# Designing a minibinder against an Acinetobacter immunity protein

The target was an Immunity protein 63 domain-containing protein from Acinetobacter, possibly a single domain of it. The binding site spanned helices, strands and loops, mixing hydrophobic side chains with charges of both signs.

Target sequence: MLTFSEIQAKVDQICEKIGLEKKRVWPAVQNDGAPYVLIHENKYWYISEERGEVVFEKTTKDFEELLYWIMDDFISSYSFDFELKNRTRGQDFRRIAFSKQIELFGLINDEWKVKKENKIKKVLEIAPFVDI

The starting minibinder, 93 residues long: SLDEKIKKGIKKLKQIFKIQMSELSKEEIKEKVSKVAKEQIPIFEKLLKEDKKMSKKEKKKVAKYLAELAKFVEAKNLQKLFVPVRKILISFQ

This is the structural model for those sequences.
């Protein structure tokens, strides 16, 4: 099991590698929806809470999976902000946001890029693009 | 402050796009998106009234977007509700 300090250091390294602003991985509940990480029971816990309510809770023994979840949050947030600043009329905004997410994951490694592409495919099966 | 309340509302409304990316079922996504949107509509209506940067015409447009959002939340129309959400977010930039 990695320490919290080691988790933060790995996240910082990835952010630097892909050109993202370094962001704090929270070690405790922020109660504003920001995810936080707990290390207990020989597992990593990745939790989001808002006003005393759990938004999501995920657990894993695999550090790479935890790191993917953390980077997915950072990349997703950046990519949607990127789309708001670079919007194109007449198309679903998710086209630009998803394309940016795939690009950034690709700068990390091919395995995570493919994982994100597969997730986007599933998302689009539920809610296909609607260009208006 | 008003600016801080607006920033908090924007952050919460952006969760709608994150929920779409979750491992949840289509029905669970619809439920969670609807819950967030339902909570935020009256908050943004109040923020709109208190806003000093928008013109009367701009406020009328945003009120329309909030009404559209309310309509699509009630209909549980996941695809269509993203449109007014995005327009609201742009308006408060």
């Amino acid at each position: 099991m990695l320490t919290f300090s080691e988790i933060q250091a790995k996240v910082d390294q990835i952010c630097e590698k892909i050109g993202l602003e370094k962001k704090r991985v929270w070690p405790a509940v922020q109660n504003d929806g920001a995810p936080y990480v707990l290390i207990h029971e020989n597992k990593y816990w990745y939790i989001s809470e808002e006003r005393g309510e759990v938004v999501f809770e995920k657990t894993t023994k695999d550090f790479e999976e935890l790191l993917y979840w953390i980077m997915d949050d950072f990349i997703s947030s950046y990519s949607f902000d990127f789309e708001l600043k670079n919007r194109t009329r007449g198309q679903d905004f998710r086209r630009i946001a998803f394309s940016k997410q795939i690009e950034l994951f690709g700068l990390i490694n091919d395995e995570w890029k493919v994982k994100k592409e597969n997730k986007i495919k599933k998302v689009l099966e539920i809610a296909p693009f609607v260009d208006i | 402050s008003l600016d801080e309340k607006i920033k908090k509302g924007i952050k919460k409304l952006k969760q709608i796009f994150k929920i779409q990316m979750s491992e949840l079922s289509k029905e669970e996504i619809k439920e969670k998106v609807s819950k967030v949107a339902k909570e935020q509509i009256p908050i943004f209506e109040k923020l709109l009234k208190e806003d000093k940067k928008m013109s009367k015409k701009e406020k009328k447009k945003v009120a329309k977007y909030l009404a559209e959002l309310a309509k699509f939340v009630e209909a549980k129309n996941l695809q269509k509700l993203f449109v007014p959400v995005r327009k609201i977010l742009i308006s408060f930039q």

All structures here were computer models, and every effect on binding was predicted by scoring them, with nothing measured. Each variant was compared with its parent sequence, the best design up to that point. Substitutions always refer to the binder.

Variant 1 changed Q to S at position 79, in helix 4. The starting design had no reliable placement on the target, so the glutamine's contacts were unknown. Predicted binding was stronger, and this became the parent sequence. S79 rested against target A127, suggesting that a small side chain fitted beside that loop.

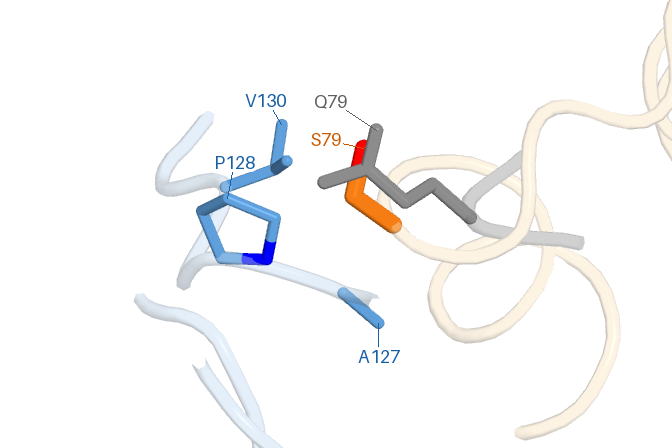
Q to S at position 79, with the old side chain gray, the new one orange, and target A127, P128 and V130 blue. Here and below, any dashes link polar atoms that lie close in one sampled model; only those that persist from model to model count as bonds in the text.

Variant 2 combined E to D at position 23 with R to E at position 86. E23, in a loop, grazed target K119. R86, in helix 4, formed a salt bridge with target E83 and lay against target F93 and the like-charged R87. The variant was inferior by the score. It could not be placed reliably, and either substitution might have been responsible.

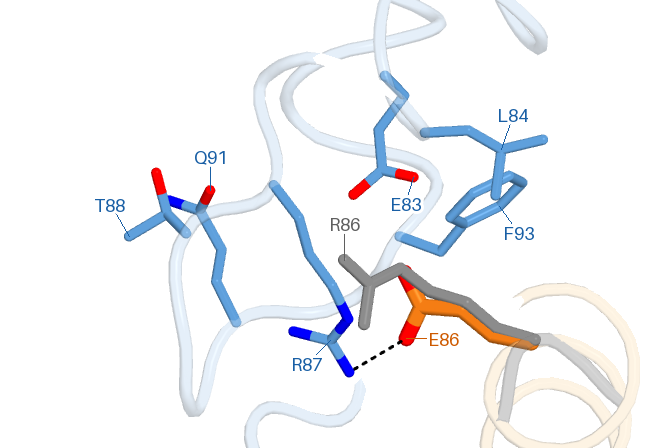
R to E at position 86, near target E83, R87 and F93.

Variant 3 changed F to Y at position 17 and F to R at position 82. F17, in helix 1, contacted target F80 and F93, while F82, in helix 4, contacted target F93 and R94. Predicted binding was about the same, and the parent sequence stayed. Both replacements kept those contacts. R82 added a salt bridge to target D92, perhaps offset by repulsion from target R94.

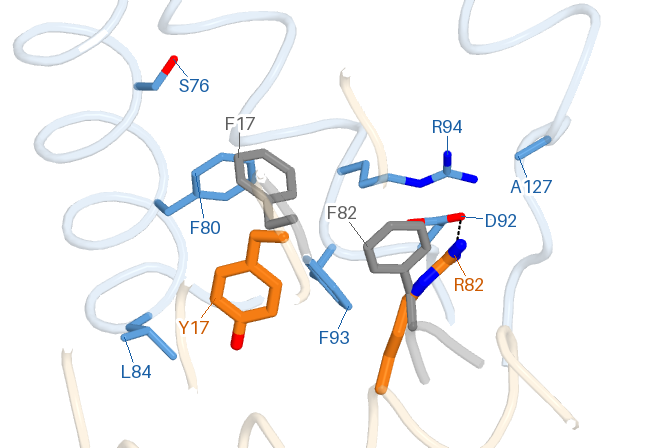
F to Y at position 17 and F to R at position 82, with target F80, D92, F93 and R94.

Variant 4 paired K to Y at position 12 with R to Y at position 86. K12, in helix 1, had bridged to target E50 close to target R51, and R86 to target E83. Predicted binding weakened. No dependable arrangement emerged, plausibly because neutral tyrosines could replace neither salt bridge.

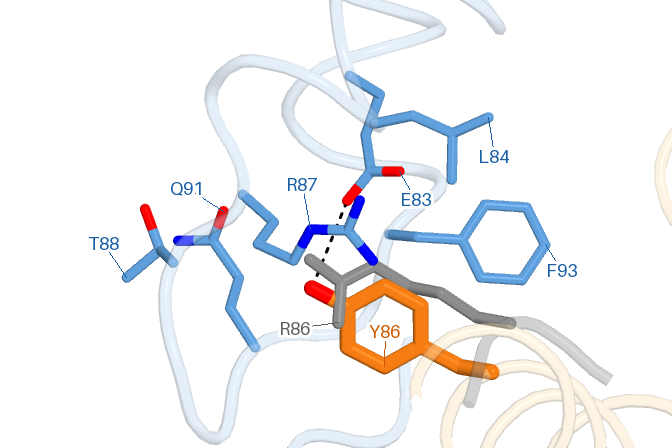
R to Y at position 86, near target E83, R87 and F93.

Variant 5 changed L to W at position 78, where helix 4 brushed target I126 and A127. It proved inferior by the score. The binder's placement became uncertain, hinting that the bulky ring was hard to accommodate.

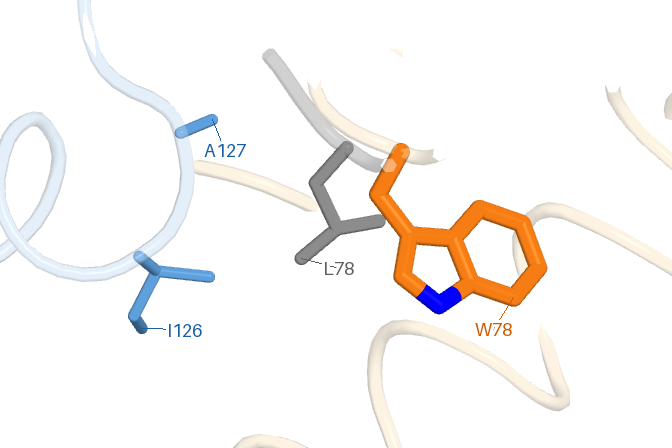
L to W at position 78, beside target I126 and A127.

Variant 6 changed K to A at position 18, in helix 1, where lysine formed a salt bridge with target D73. It was roughly level by the score and was not kept. A18 made no lasting target contact, but binder Q20 gained packing against target V123, which may have compensated.

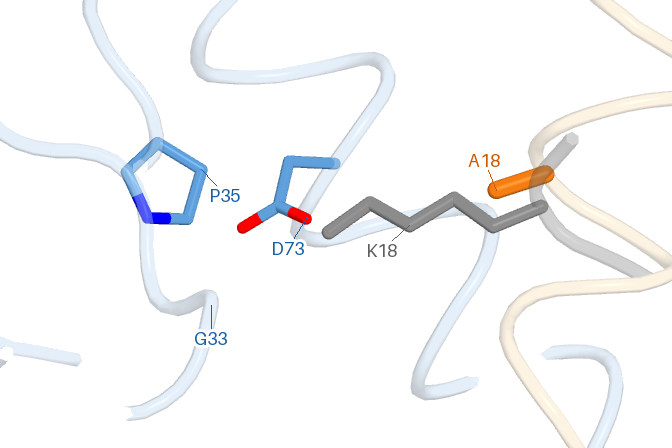
K to A at position 18, with target G33, P35 and D73.

Variant 7 changed K to R at position 12, the partner of target E50. Predicted binding was essentially unchanged, so lysine stayed. R12 preserved both the packing and the salt bridge, suggesting that either positive side chain could serve.

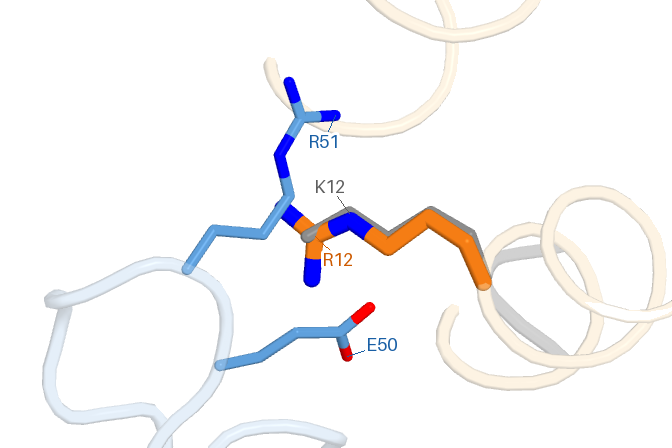
K to R at position 12, beside target E50 and R51.

Variant 8 combined F to E at position 82 with L to W at position 89, both in helix 4. F82 had lain against target F93 and R94, and L89 against target F80. Predicted binding was much weaker, and the model gave no trustworthy complex. Lost hydrophobic packing at 82, crowding at 89, or both could explain this.

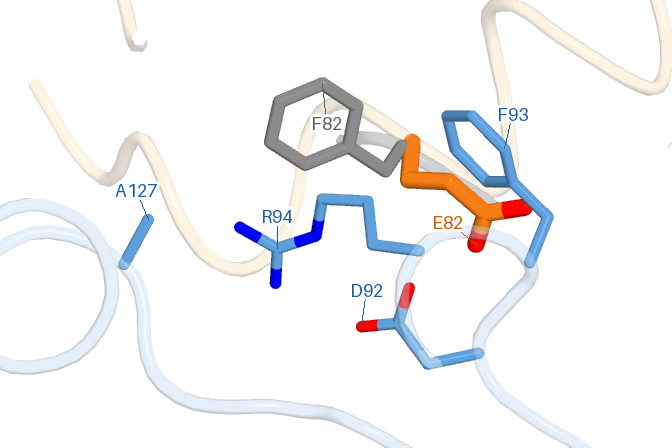
F to E at position 82, near target D92, F93 and R94.

Variant 9 changed R to E at position 86 alone, replacing the partner of target E83. By the score it was inferior, and its placement was unreliable. This charge reversal was therefore unfavorable by itself, probably because it set one acid beside another.

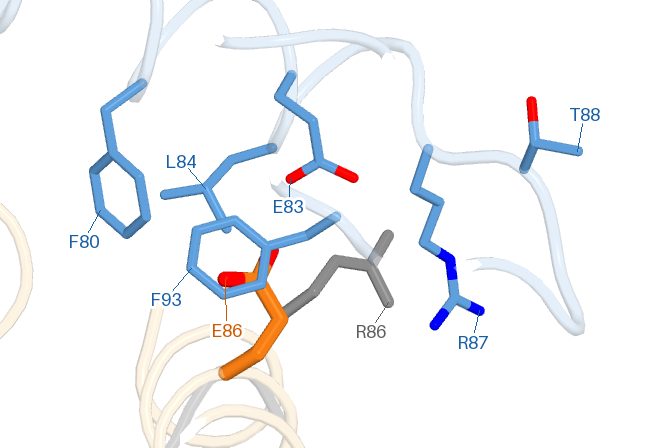
R to E at position 86, overlaid on the parent's pose, with target E83, R87 and F93.

Variant 10 changed F to W at position 82, whose ring met target F93 and R94. Predicted binding was weaker. The binder had no convincing position on the target, possibly because the broad, rigid indole fitted less readily than phenylalanine or flexible arginine.

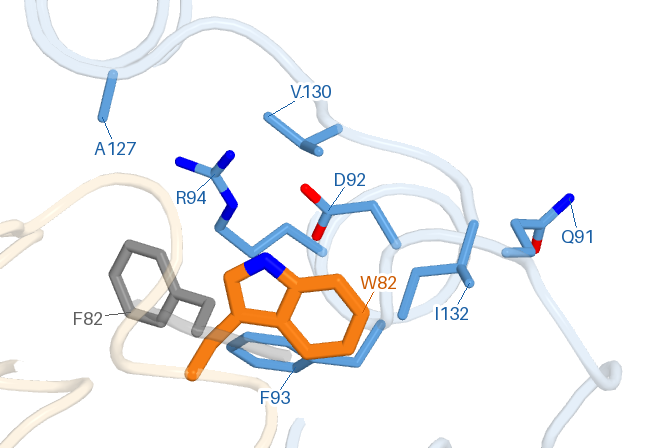
F to W at position 82, near target F93, R94 and A127.

Variant 11 changed S to E at position 79, where serine sat against target A127. The result was inferior by the score. Like the original glutamine, glutamate gave no reliable complex, supporting a preference for a short side chain.

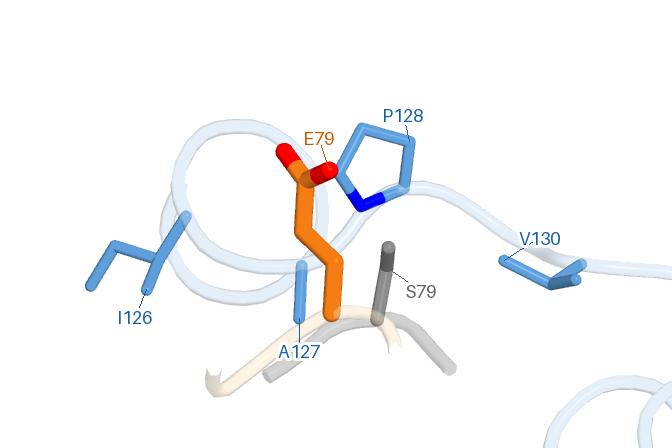
S to E at position 79, beside target A127, P128 and V130.

Variant 12 joined F to L at position 17 with L to G at position 24. F17 had touched target F80 and F93, while L24, in a loop, had no steady partner on the target. Predicted binding strengthened, and both substitutions entered the parent sequence. L17 kept both contacts, and G24 made none. Binder Q20 gained a hydrogen bond to target R94 and packing against target V123, while binder M21 met target K119. A smaller side chain or a more flexible loop may have let helix 1 settle closer.

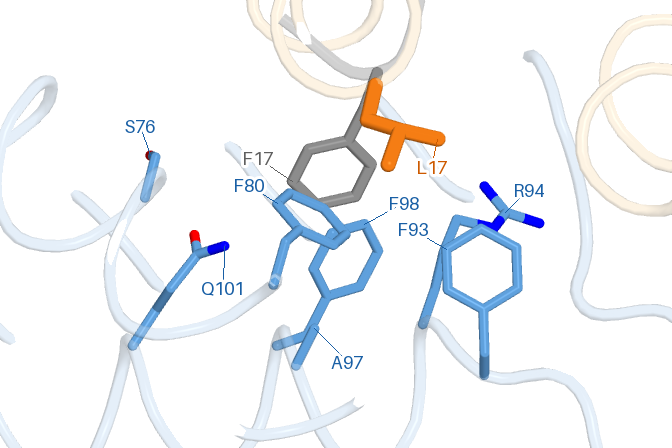
F to L at position 17, with target F80, F93 and R94.

Variant 13 changed R to N at position 86, where arginine lay along target E83, R87 and F93 and bridged to the glutamate. It was far inferior by the score, with no dependable placement. Short, neutral asparagine probably lacked both the reach and the charge for those contacts.

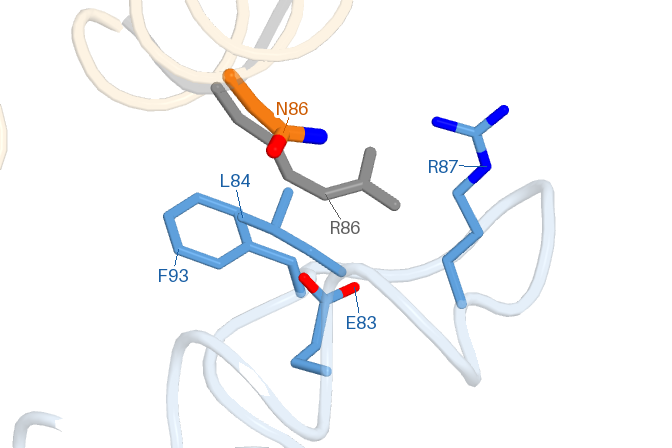
R to N at position 86, overlaid on the parent's pose, with target E83, R87 and F93.

Variant 14 combined L to K at position 78 with R to L at position 86. L78 had rested on target A127, and R86 had paired with target E83. Predicted binding was much weaker. The complex was uncertain, consistent with losing the salt bridge again, although the lysine may also have contributed.

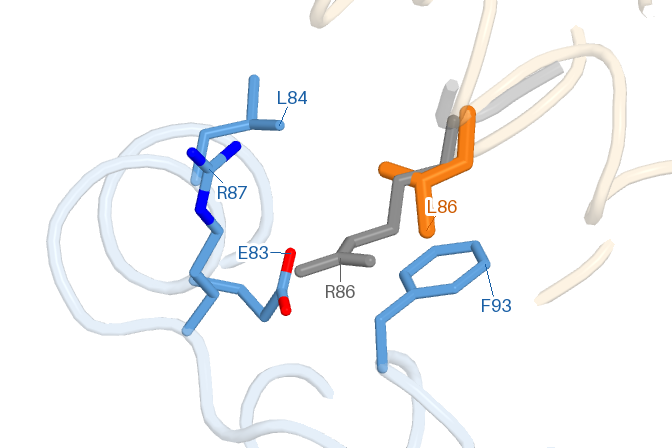
R to L at position 86, overlaid on the parent's pose, with target E83, R87 and F93.

Variant 15 paired E to D at position 23 with K to F at position 30. E23 had only skimmed target K119, and K30, in helix 2, made no persistent target contact. The variant was superior by the score and became the parent sequence. D23 formed a salt bridge with target K119, while F30 stayed off the interface. Binder K18, M21 and S79 lost packing against target S77, K119 and V130, respectively. The shorter acid may have positioned its charge better, though an effect of F30 could not be excluded.

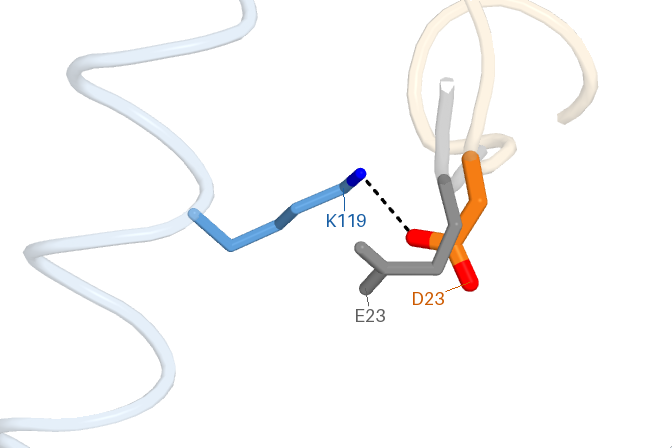
E to D at position 23, beside target K119.

Variant 16 changed K to E at position 12 and F to Y at position 82. K12 had bridged to target E50, and F82 had contacted target F93 and R94. Predicted binding came out weaker. E12 bridged to target R51 but sat near the negative E50, while Y82 kept the ring's contacts. Charge repulsion or the added hydroxyl could have been the cost.

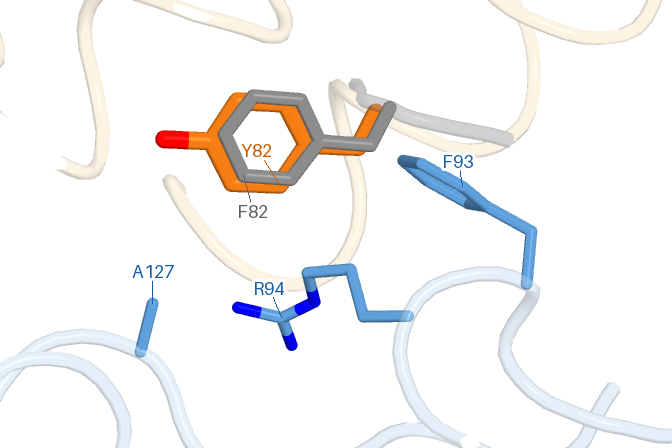
F to Y at position 82, with target F93, R94 and A127.

Variant 17 made two substitutions in helix 2, I to V at position 29 and E to A at position 39. I29 had grazed target I126, and E39 had bridged to target R51 near target E50. The pair was inferior by the score. Neither new residue held a target contact, so the shorter side chains presumably gave up useful interactions.

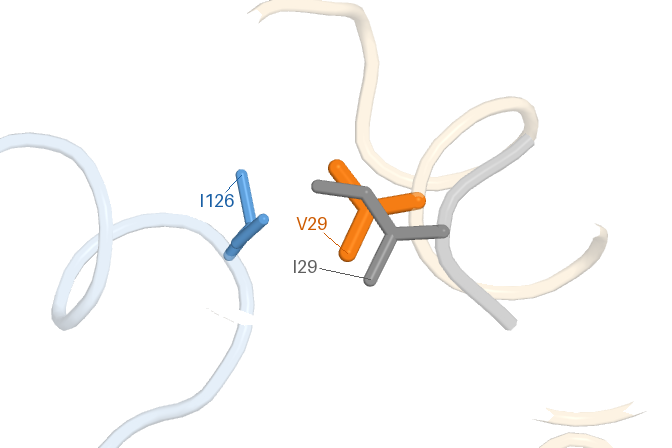
I to V at position 29, near target I126.

Variant 18 changed P to E at position 84, a helix 4 residue with no steady target contact. Predicted binding was much stronger, and the substitution was carried forward. E84 also stayed off the target, but binder R86 gained a hydrogen bond to the backbone of target T88, and binder K18 and F82 gained packing against target S77 and A127, respectively. Binder M21 lost a backbone hydrogen bond to target K119, and binder L78 and V83 lost packing against target A127 and I132. Because proline disrupts helical hydrogen bonding, replacing it may have steadied the helix carrying F82 and R86.

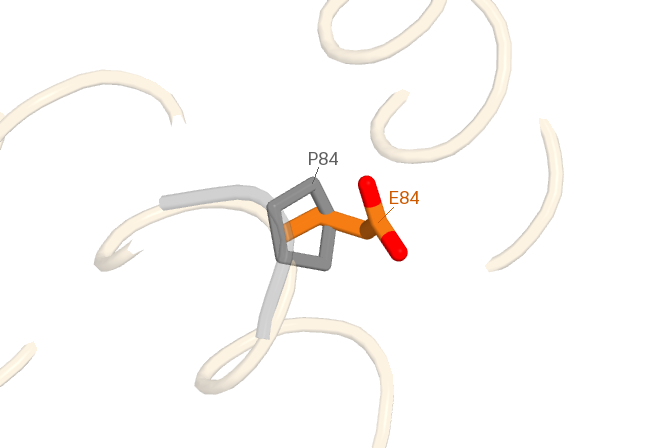
P to E at position 84, with no target residue close enough to draw.

Variant 19 changed L to I at position 78, which lightly touched target I126 and A127. It was far inferior by the score. I78 packed against target A127, so the contacts did not explain the drop. Isoleucine branches next to the backbone and may have suited the helix less well.

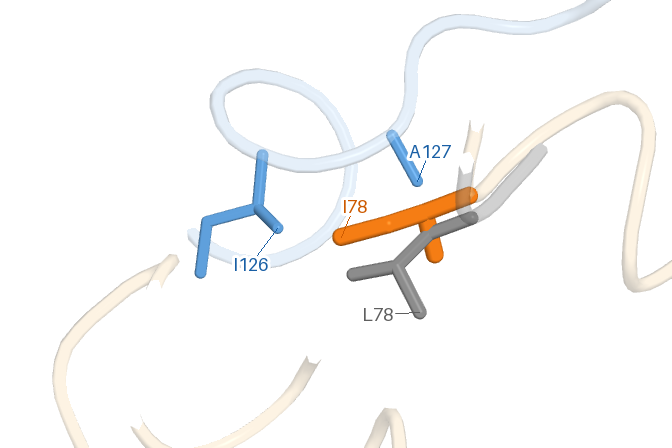
L to I at position 78, beside target I126 and A127.

The best design was variant 18, far superior to the start by the score and with a confidently modelled interface. Its new residues were L17, D23, G24, F30, S79 and E84.

Final sequence: SLDEKIKKGIKKLKQILKIQMSDGSKEEIFEKVSKVAKEQIPIFEKLLKEDKKMSKKEKKKVAKYLAELAKFVEAKNLSKLFVEVRKILISFQ

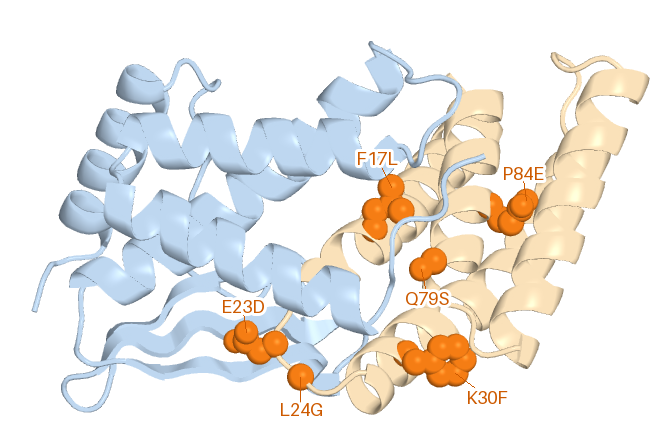
The final complex, with the target pale blue, the binder pale orange, and side chains that differ from the start as orange spheres.

Against this target, the predictions favored hydrophobic packing from helices 1 and 4. Binder L17 met target F80 and F93, binder M21 met target F98 and V123, and binder F82 met target F93, R94 and A127. Binder L89 and I90 covered target L84. Helix 4 did best with a small serine at 79, leucine at 78, glutamate in place of proline at 84, and arginine at 86, which could pair with target E83 while lying against target F93.

Around that core, the models favored complementary charges: lysine or arginine at 12 for target E50, aspartate at 23 for target K58 and K119, and glutamate at 39 for target R51, although the last two were never varied alone. The salt bridge from binder K18 appeared dispensable when tested. The predictions argued against replacing binder R86 or L78, putting tryptophan at 82, or placing a long polar side chain at 79.